# Side-chain requirements of a minibinder for an actinomycete diphosphokinase

## The starting design and its interface

The starting design is an 81-residue, four-helix minibinder modelled against 2-amino-4-hydroxy-6-hydroxymethyldihydropteridine diphosphokinase, a folate biosynthesis enzyme, from Actinomycetes. All structures here are computed rather than measured, and each effect reflects how a structure prediction model scores the interface.

Target sequence: MTDRAPENPAGTADSAVSAVPAVLAFGSNLPGALSGPEEQIRRAAEALAAVDGVVPVSASAMFATPPWGVTDQDEFRNCVLTIRTTLDPLTLLHHCQDLEQAARRVRARHWGPRTLDIDIIDYAGIRSDGRWGEELILPHPWAHQRPFVLVPWLDADPHAVLDGRPVREWLTVCEGQEAGAAGTAEGIRVLPDVRWAP

Starting binder sequence: MTEAELERLVQEAFEELLREMAERRGMSVEEFERFVEESEIGEEFDELVDQTFDSVRKAGGNLGRVRRLFEKAKKLLDRLD

The predicted pose of the binder on its target:
Amino acid sequence: MTDRAPENPAGTADSAVSAVPAVLAFGSNLPGALSGPEEQIRRAAEALAAVDGVVPVSASAMFATPPWGVTDQDEFRNCVLTIRTTLDPLTLLHHCQDLEQAARRVRARHWGPRTLDIDIIDYAGIRSDGRWGEELILPHPWAHQRPFVLVPWLDADPHAVLDGRPVREWLTVCEGQEAGAAGTAEGIRVLPDVRWAP
Amino acid sequence: MTEAELERLVQEAFEELLREMAERRGMSVEEFERFVEESEIGEEFDELVDQTFDSVRKAGGNLGRVRRLFEKAKKLLDRLD
């Protein structure tokens, strides 16, 4: 096949008309009823998929993960959506931020971390070179240390690659870290009956 | 410092800030939080808090950026005086 459309999407990612692959990670620890965090994710994913220039490609199952960071938070729900998009990285980021902000009214702690996070994990394999300053760093600076991103990402795409290395290999590095560290896959469970994907 | 440790420090810093401001105004922390929430700066303060945690969670934990955003949030609260 000699069609040049797929030849270098990373090198033309700033083209407004070109669709490129991107990976989004959703997380929520919204307290409350049985489906609180899953519903928060489902609504956000639905709204994001409705954005012009965003086309869902594949989705992971929903996963439950132990709390991280602020230690008195509820258990998290985590999942990954892969997309193709014509939106540039900052425009995509701002849509994600708008959805996070719309959900923030239901915080676990007043003036604490949001209960909903939507992260751009990878965008066409691009590495930041300072062009978006501190607002956006690509690939996501922590993803390689986050089993709660890597596990669902592998579920959505067994051949996933992050920063030139298979995600499976990144996950192996995480599993070599000390027991009890927040960067391990221990306690991550699949929730096969939860439907969330657009 | 780990991402988790930095996030906890940011949370503690905000909690301490709000406690100090509430005490200065003779309010409970809960009363002061509601006061901020309902004020003209409430939405802007929410955004600065979100950006500060995003600097940890999404942007690599740049301490300079975290500090600058926290100071902006603190200055914003001072406008209620």
């Amino acid at each position: 096949m000699t069609d040049r459309a797929p030849e270098n999407p990373a090198g033309t990612a700033d083209s407004a008309v070109s669709a490129v692959p991107a990976v989004l990670a959703f997380g929520s620890n919204l307290p409350g009823a049985l489906s609180g965090p899953e519903e928060q994710i489902r609504r956000a994913a639905e709204a994001l998929a409705a954005v012009d220039g965003v086309v869902p490609v594949s989705a992971s199952a929903m996963f439950a993960t132990p709390p991280w960071g602020v230690t008195d938070q509820d258990e998290f729900r985590n999942c990954v959506l892969t997309i193709r998009t014509t939106l540039d990285p900052l425009t995509l980021l701002h849509h994600c931020q708008d959805l996070e902000q719309a959900a923030r009214r239901v915080r676990a702690r007043h003036w604490g971390p949001r209960t909903l996070d939507i992260d751009i994990i990878d965008y066409a394999g691009i590495r930041s070179d300072g062009r978006w300053g501190e607002e956006l760093i690509l690939p996501h600076p922590w993803a390689h240390q986050r089993p709660f991103v890597l596990v669902p990402w592998l579920d959505a795409d067994p051949h996933a690659v992050l920063d030139g290395r298979p995600v499976r290999e990144w996950l192996t590095v995480c599993e070599g870290q000390e027991a009890g560290a927040a960067g391990t896959a221990e306690g991550i469970r699949v929730l096969p009956d939860v439907r969330w994907a657009p | 410092m780990t991402e988790a440790e930095l996030e906890r420090l940011v949370q503690e810093a905000f909690e301490e800030l709000l406690r100090e401001m509430a005490e200065r105004r003779g309010m409970s922390v809960e009363e002061f939080e509601r006061f901020v929430e309902e004020s003209e700066i409430g939405e802007e303060f929410d955004e600065l808090v979100d950006q500060t945690f995003d600097s940890v969670r999404k942007a690599g934990g740049n301490l300079g950026r975290v500090r600058r955003l926290f100071e902006k949030a603190k200055k914003l609260l001072d406008r209620l005086d």

Binder helix 3 runs along a charged target surface that includes R107, R114, D117 and D119. Side chains from helices 1 to 3 gather around target W111, the start of helix 1 lies against target W142 and R146, and helix 4 reaches target E134. Each round makes substitutions in the parent, the best binder so far, and is compared with it.

## The W111 loop and the charged contacts

Round 1 makes G42R/F53Y in helix 3. Binder G42 only grazes target W111, while F53 rests on target G112 and P113. The variant scores above the starting design and becomes the parent. Y53 keeps the ring's packing and adds a hydrogen bond to the backbone of W111, whereas R42 finds no lasting partner. Binder F14, F32 and L77 also settle against W111 as V36 and D46 leave it. The new hydroxyl is a plausible source of the gain, but neither substitution is tested alone.

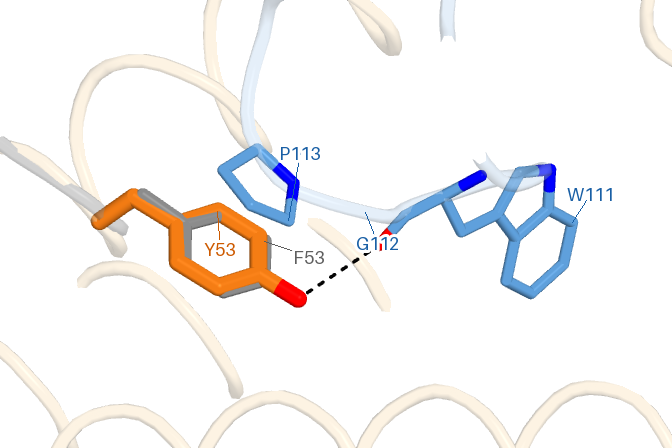
F53Y beside target W111, G112 and P113, with the old side chain in gray, the new one in orange and target residues in blue. Only one of the repeated predictions is pictured each time, with dashes for its possible hydrogen bonds; the discussion ignores those that don't recur across predictions.

Round 2 introduces E3S/E7Q in helix 1. In the starting design, binder E3 lies on target W68 and W142 and forms a salt bridge with R146, and E7 touches target V70. The pair scores far below the parent, and the model cannot place the binder with confidence. Serine lacks the reach and charge for the R146 bridge, which may matter, although E7Q could share responsibility.

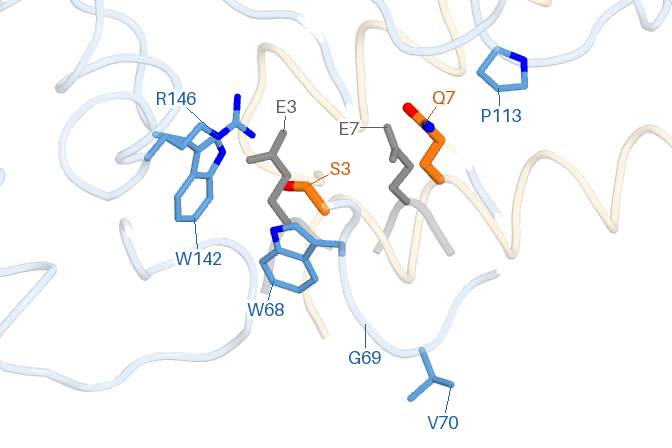
E3S and E7Q near target W68, V70, W142 and R146.

In round 3, D46R/R57V alters both an acid and a base in helix 3. Binder D46 contacts target R104 and pairs with R107, while R57 lies on target P113, pairs with D117 and makes a backbone hydrogen bond with H140. By the model, this variant is far less likely to bind, and no reliable pose emerges. An arginine at 46 would face like charges and a valine at 57 cannot pair with D117, so either could be the cause.

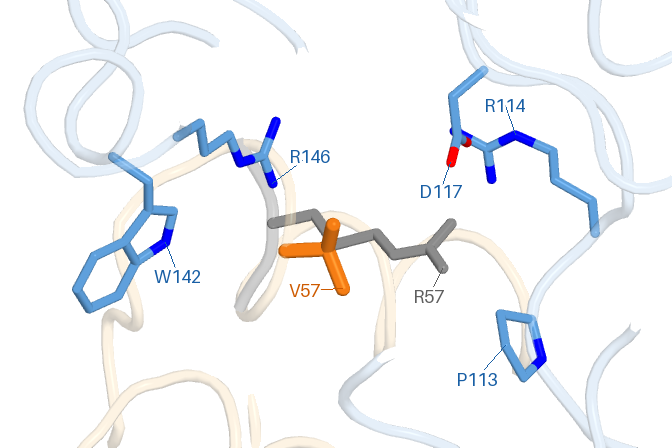
R57V, laid onto the parent's pose, with target P113, R114, D117, W142 and R146.

## The end of helix 3 and the start of helix 1

Round 4 tests A59L, where the small binder alanine scarcely reaches target E134, I137 and P141. The variant scores far above the parent and replaces it. L59 packs against target E134, L136 and I137, suggesting that leucine fills a partly hydrophobic space that alanine leaves open. Next door, binder K58 gains a salt bridge to target D117, while R65 loses its bridge to E134.

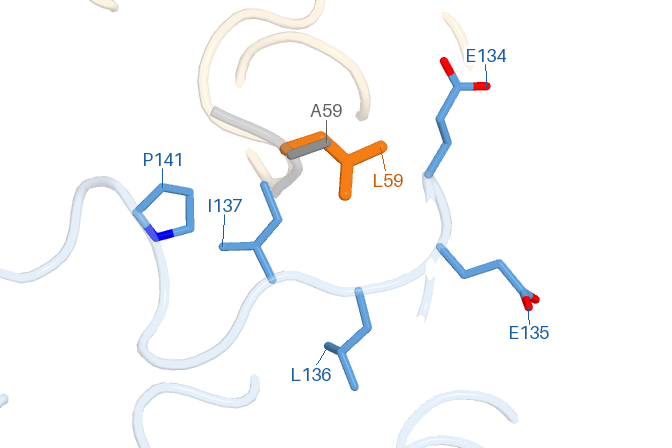
A59L among target E134, L136, I137 and P141.

Round 5 combines E3Y/R68S. Binder E3 lies on target W142 and pairs with R146, and binder R68, in helix 4, pairs with target E134. The design falls far below the parent. Y3 packs on target W68, W142 and R146 but offers no charge, and S68 has no stable contact. Binder R65 regains its bridge to E134, while N62 loses its hydrogen bond there. The cost may come from the missing ion pair at either end.

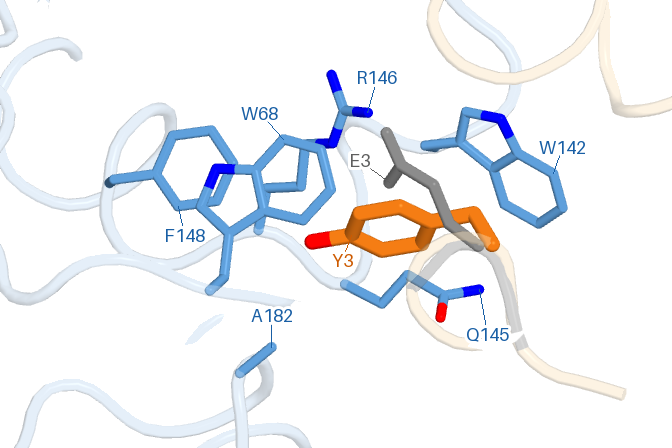
E3Y with target W68, W142 and R146.

Round 6 makes E3I/G60S, replacing the same glutamate and a loop glycine that brushes target P141 and W142. Binding is far less likely by the model, which yields no dependable placement. Isoleucine cannot pair with R146, and serine may disfavor a backbone turn that glycine allows, but these effects cannot be separated.

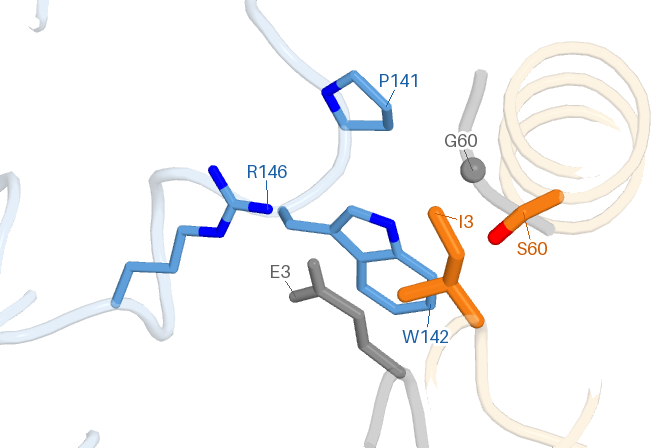
E3I and G60S, laid onto the parent's pose, near target P141, W142 and R146.

Round 7 changes only the partner of target W142 and R146, with E3M. It scores far below the parent. M3 packs on target W68, W142 and R146 without a salt bridge, and farther along helix 1, E15 loses its pairing with target R109. This single substitution shows that position 3 matters in itself, and suggests that nonpolar packing cannot replace its negative charge.

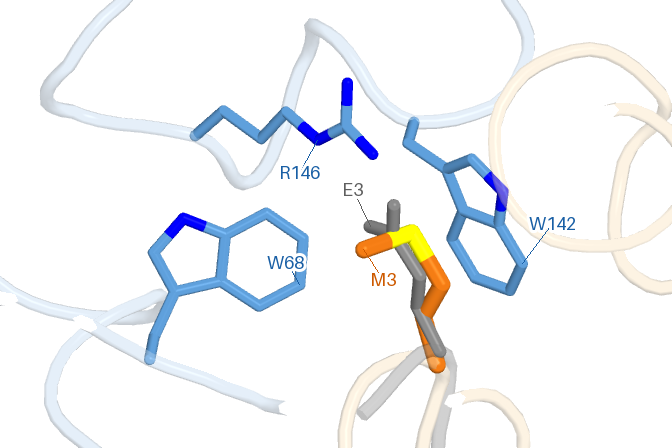
E3M against target W68, W142 and R146.

## Along helices 1 and 3

Round 8 introduces L17F at a helix 1 leucine that touches target W111. The score is essentially unchanged, and the parent stays. F17 makes no steady contact and binder F14 also leaves W111, while V36 moves onto it. The packing around this tryptophan appears able to rearrange at little cost.

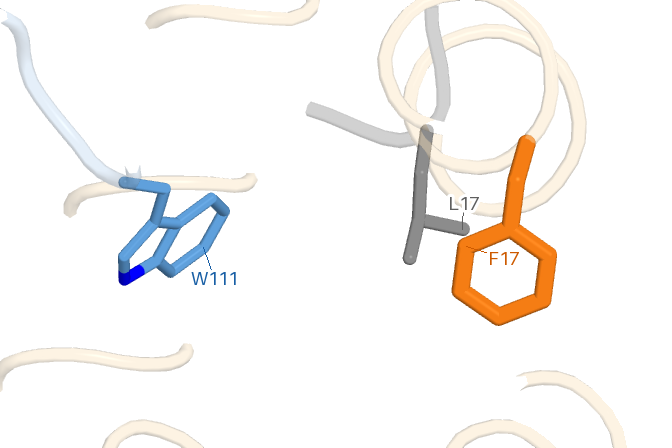
L17F beside target W111.

In round 9, E47D shortens a helix 3 acid that hydrogen-bonds to target Q101. The model finds the variant about as likely to bind as the parent, which is retained. D47 pairs with target R104 instead, so one polar contact probably offsets the other.

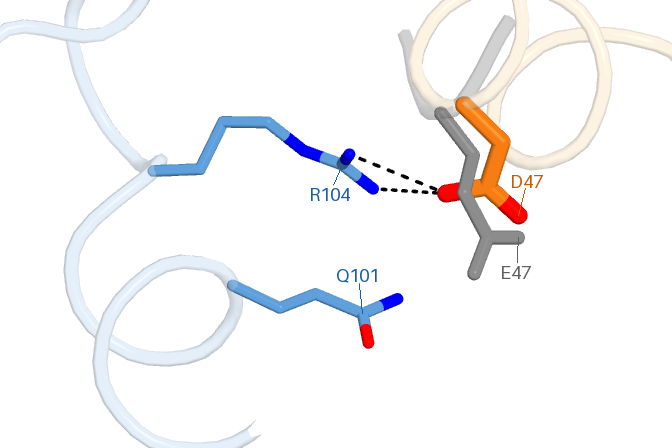
E47D with target Q101 and R104.

Round 10 tests K58N. Binder K58 forms salt bridges with target E100, D117 and D119 and a hydrogen bond to the backbone of I118, although it also lies near the like-charged R114. The variant scores far below the parent. N58 exchanges this network for a hydrogen bond to target H140. A short, neutral amide presumably cannot satisfy the acidic cluster.

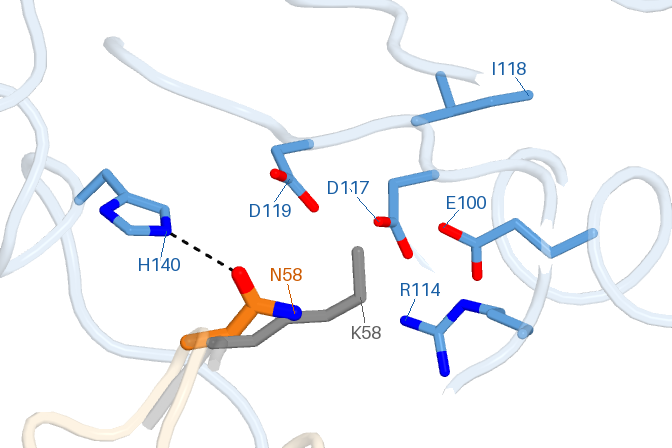
K58N among target E100, D117, I118, D119 and H140.

Round 11 makes L59F, enlarging the side chain that lies on target E134, L136 and I137. By the model, the design is much less likely to bind. F59 keeps these contacts and adds target E135, but neighboring K58 loses its bridge to D117. Since alanine also fares far worse than leucine, the site seems to favor an intermediate size, with a rigid ring perhaps shifting the helix.

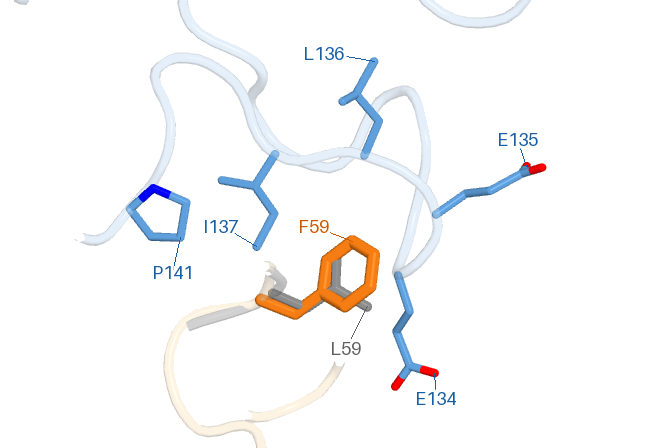
F59 replacing L59 beside target E134, E135, L136 and I137.

Round 12 pairs K58R/N62Q. The lysine occupies the target's acidic cluster, and binder N62, in the following loop, hydrogen-bonds to target E134. The result scores below the parent. R58 keeps all of the lysine's contacts, whereas Q62 loses the hydrogen bond and only skims E134 and I137. That points tentatively to N62Q, although a poorer fit of the bulkier arginine is not excluded.

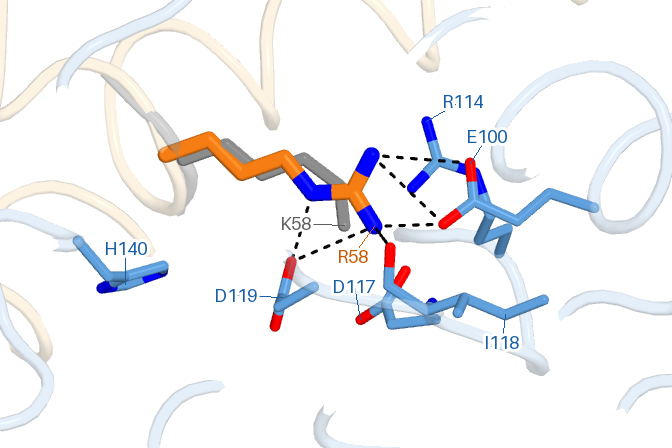
K58R with target E100, R114, D117, I118 and D119.

Round 13 introduces E7I/E43Q. Binder E7 now barely reaches target P113, and E43 has no consistent partner. This variant also ranks below the parent. Neither new side chain engages the target steadily, and binder F14, L17 and L18 lose contacts with target H110 and W111. Similar shifts occur without penalty in round 8, so the contacts do not explain the decline.

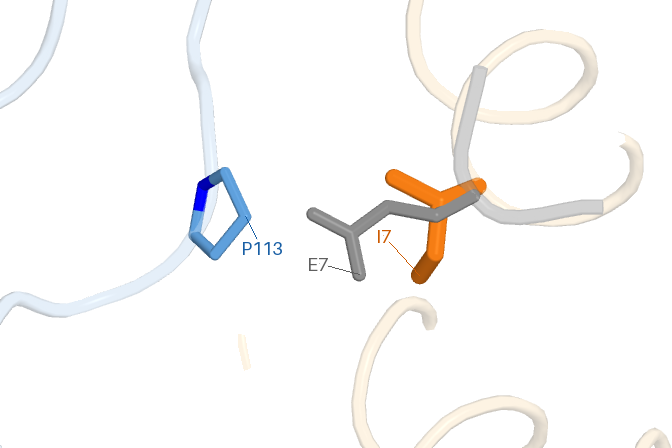
E7I near target P113.

In round 14, K58A trims the lysine that pairs with target E100, D117 and D119 to a methyl group. The score drops far below the parent's. A58 makes only glancing contact with target D119, H140 and P141. Together with K58N, this suggests that the position needs a long, positively charged side chain.

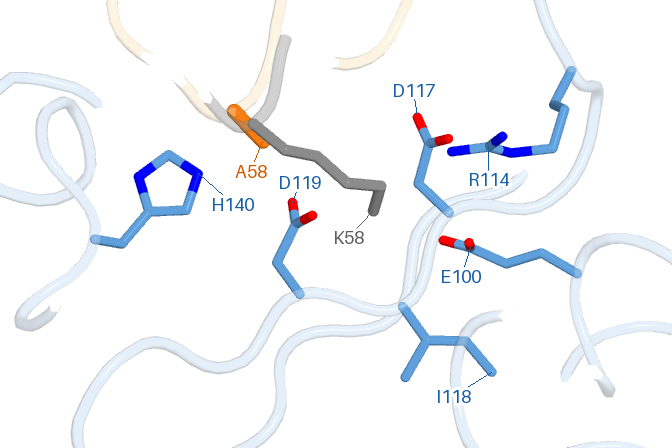
K58A with target E100, D117, D119 and H140.

## Around the H110 and W111 contact

Round 15 tests E43Q alone, at a helix 3 position with no regular target contact. It scores level with the parent and is not carried forward. Q43 is equally unengaged. The decline in round 13 therefore probably stems from E7I, or from the combination.

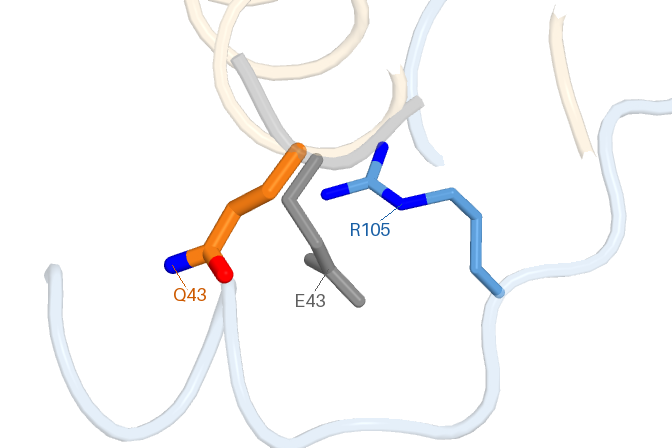
E43Q near target R105.

Round 16 makes Q11F/E33N. Binder Q11 rests on target R109, while E33, in helix 2, packs on target H110 and W111 and hydrogen-bonds to H110. The model sees little change in the likelihood of binding, so the parent remains. F11 spreads across target V70, R109 and G112, and N33 keeps its packing while moving the hydrogen bond to W111. Binder L17, L18 and V29 lose contacts with this loop, which may cancel any gain.

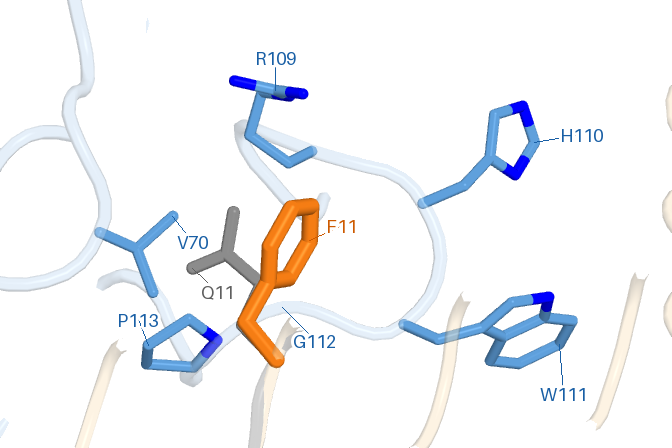
Q11F with target V70, R109 and G112.

Round 17 introduces F32L, removing a helix 2 ring that lies against target W111. The variant scores about the same, and the parent is kept. L32 hardly touches the tryptophan, so this particular aromatic contact seems dispensable.

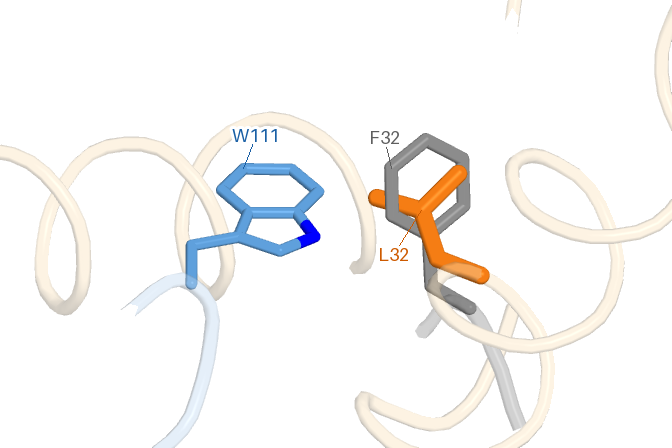
F32L beside target W111.

## The W111 and R146 contacts together

Round 18 combines E3N/F32L, changing the glutamate that meets target W142 and R146 and the phenylalanine on W111. It scores below the parent. N3 stays on W142 and hydrogen-bonds to R146, while L32 again barely reaches W111. Because F32L alone makes little difference, E3N is the likely cause. The penalty is milder than that of E3M, suggesting that a hydrogen bond partly replaces the salt bridge.

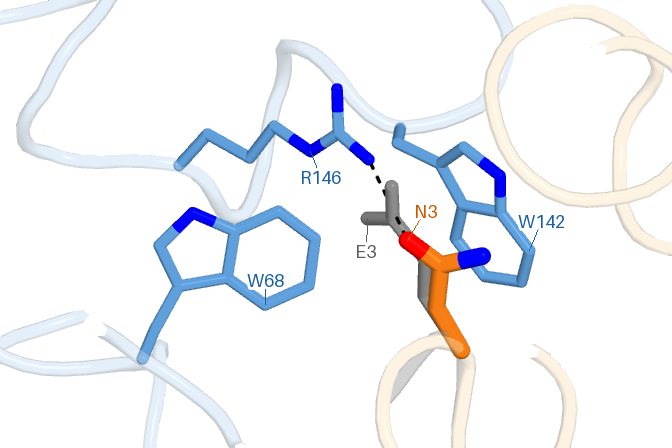
E3N with target W68, W142 and R146.

## The resulting design and the target's preferences

The best design overall comes from round 4 and carries G42R/F53Y/A59L. It scores far above the starting design, and its interface is predicted with confidence.

Final binder sequence: MTEAELERLVQEAFEELLREMAERRGMSVEEFERFVEESEIREEFDELVDQTYDSVRKLGGNLGRVRRLFEKAKKLLDRLD

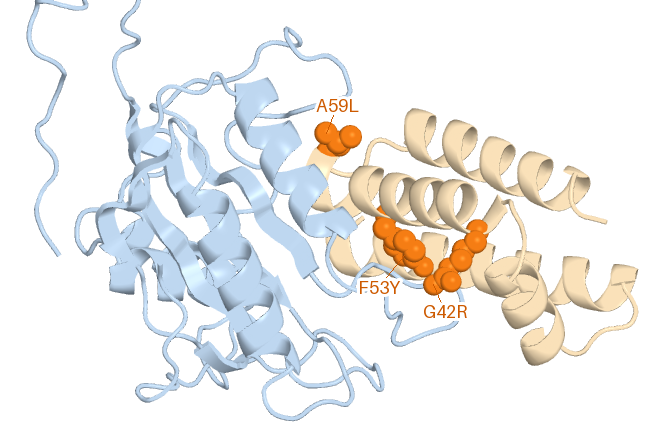
The final complex, with the target in pale blue, the binder in pale orange and side chains that differ from the start as orange spheres.

The predictions most clearly favor three binder residues: a glutamate at 3 to pair with target R146, a lysine at 58 for the target's E100, D117 and D119 cluster, and a leucine at 59 against target L136 and I137. Arginine preserves the contacts at 58, but appears only in a lower-scoring double substitution. With less direct support, the predictions favor a tyrosine at 53 that reaches the backbone of target W111, an acid at 46 facing target R107, an arginine at 57 facing target D117, and N62 and R68 beside target E134.

Binder positions 11, 17, 32, 33, 43 and 47 tolerate the replacements tried, and target W111 accepts several arrangements of hydrophobic neighbors. The model disfavors neutral side chains at 3 and 58, alanine or phenylalanine at 59, and probably isoleucine at 7. At positions 3 and 59, touching more of the target does not improve predicted binding; matching its charge and available space appears to count for more.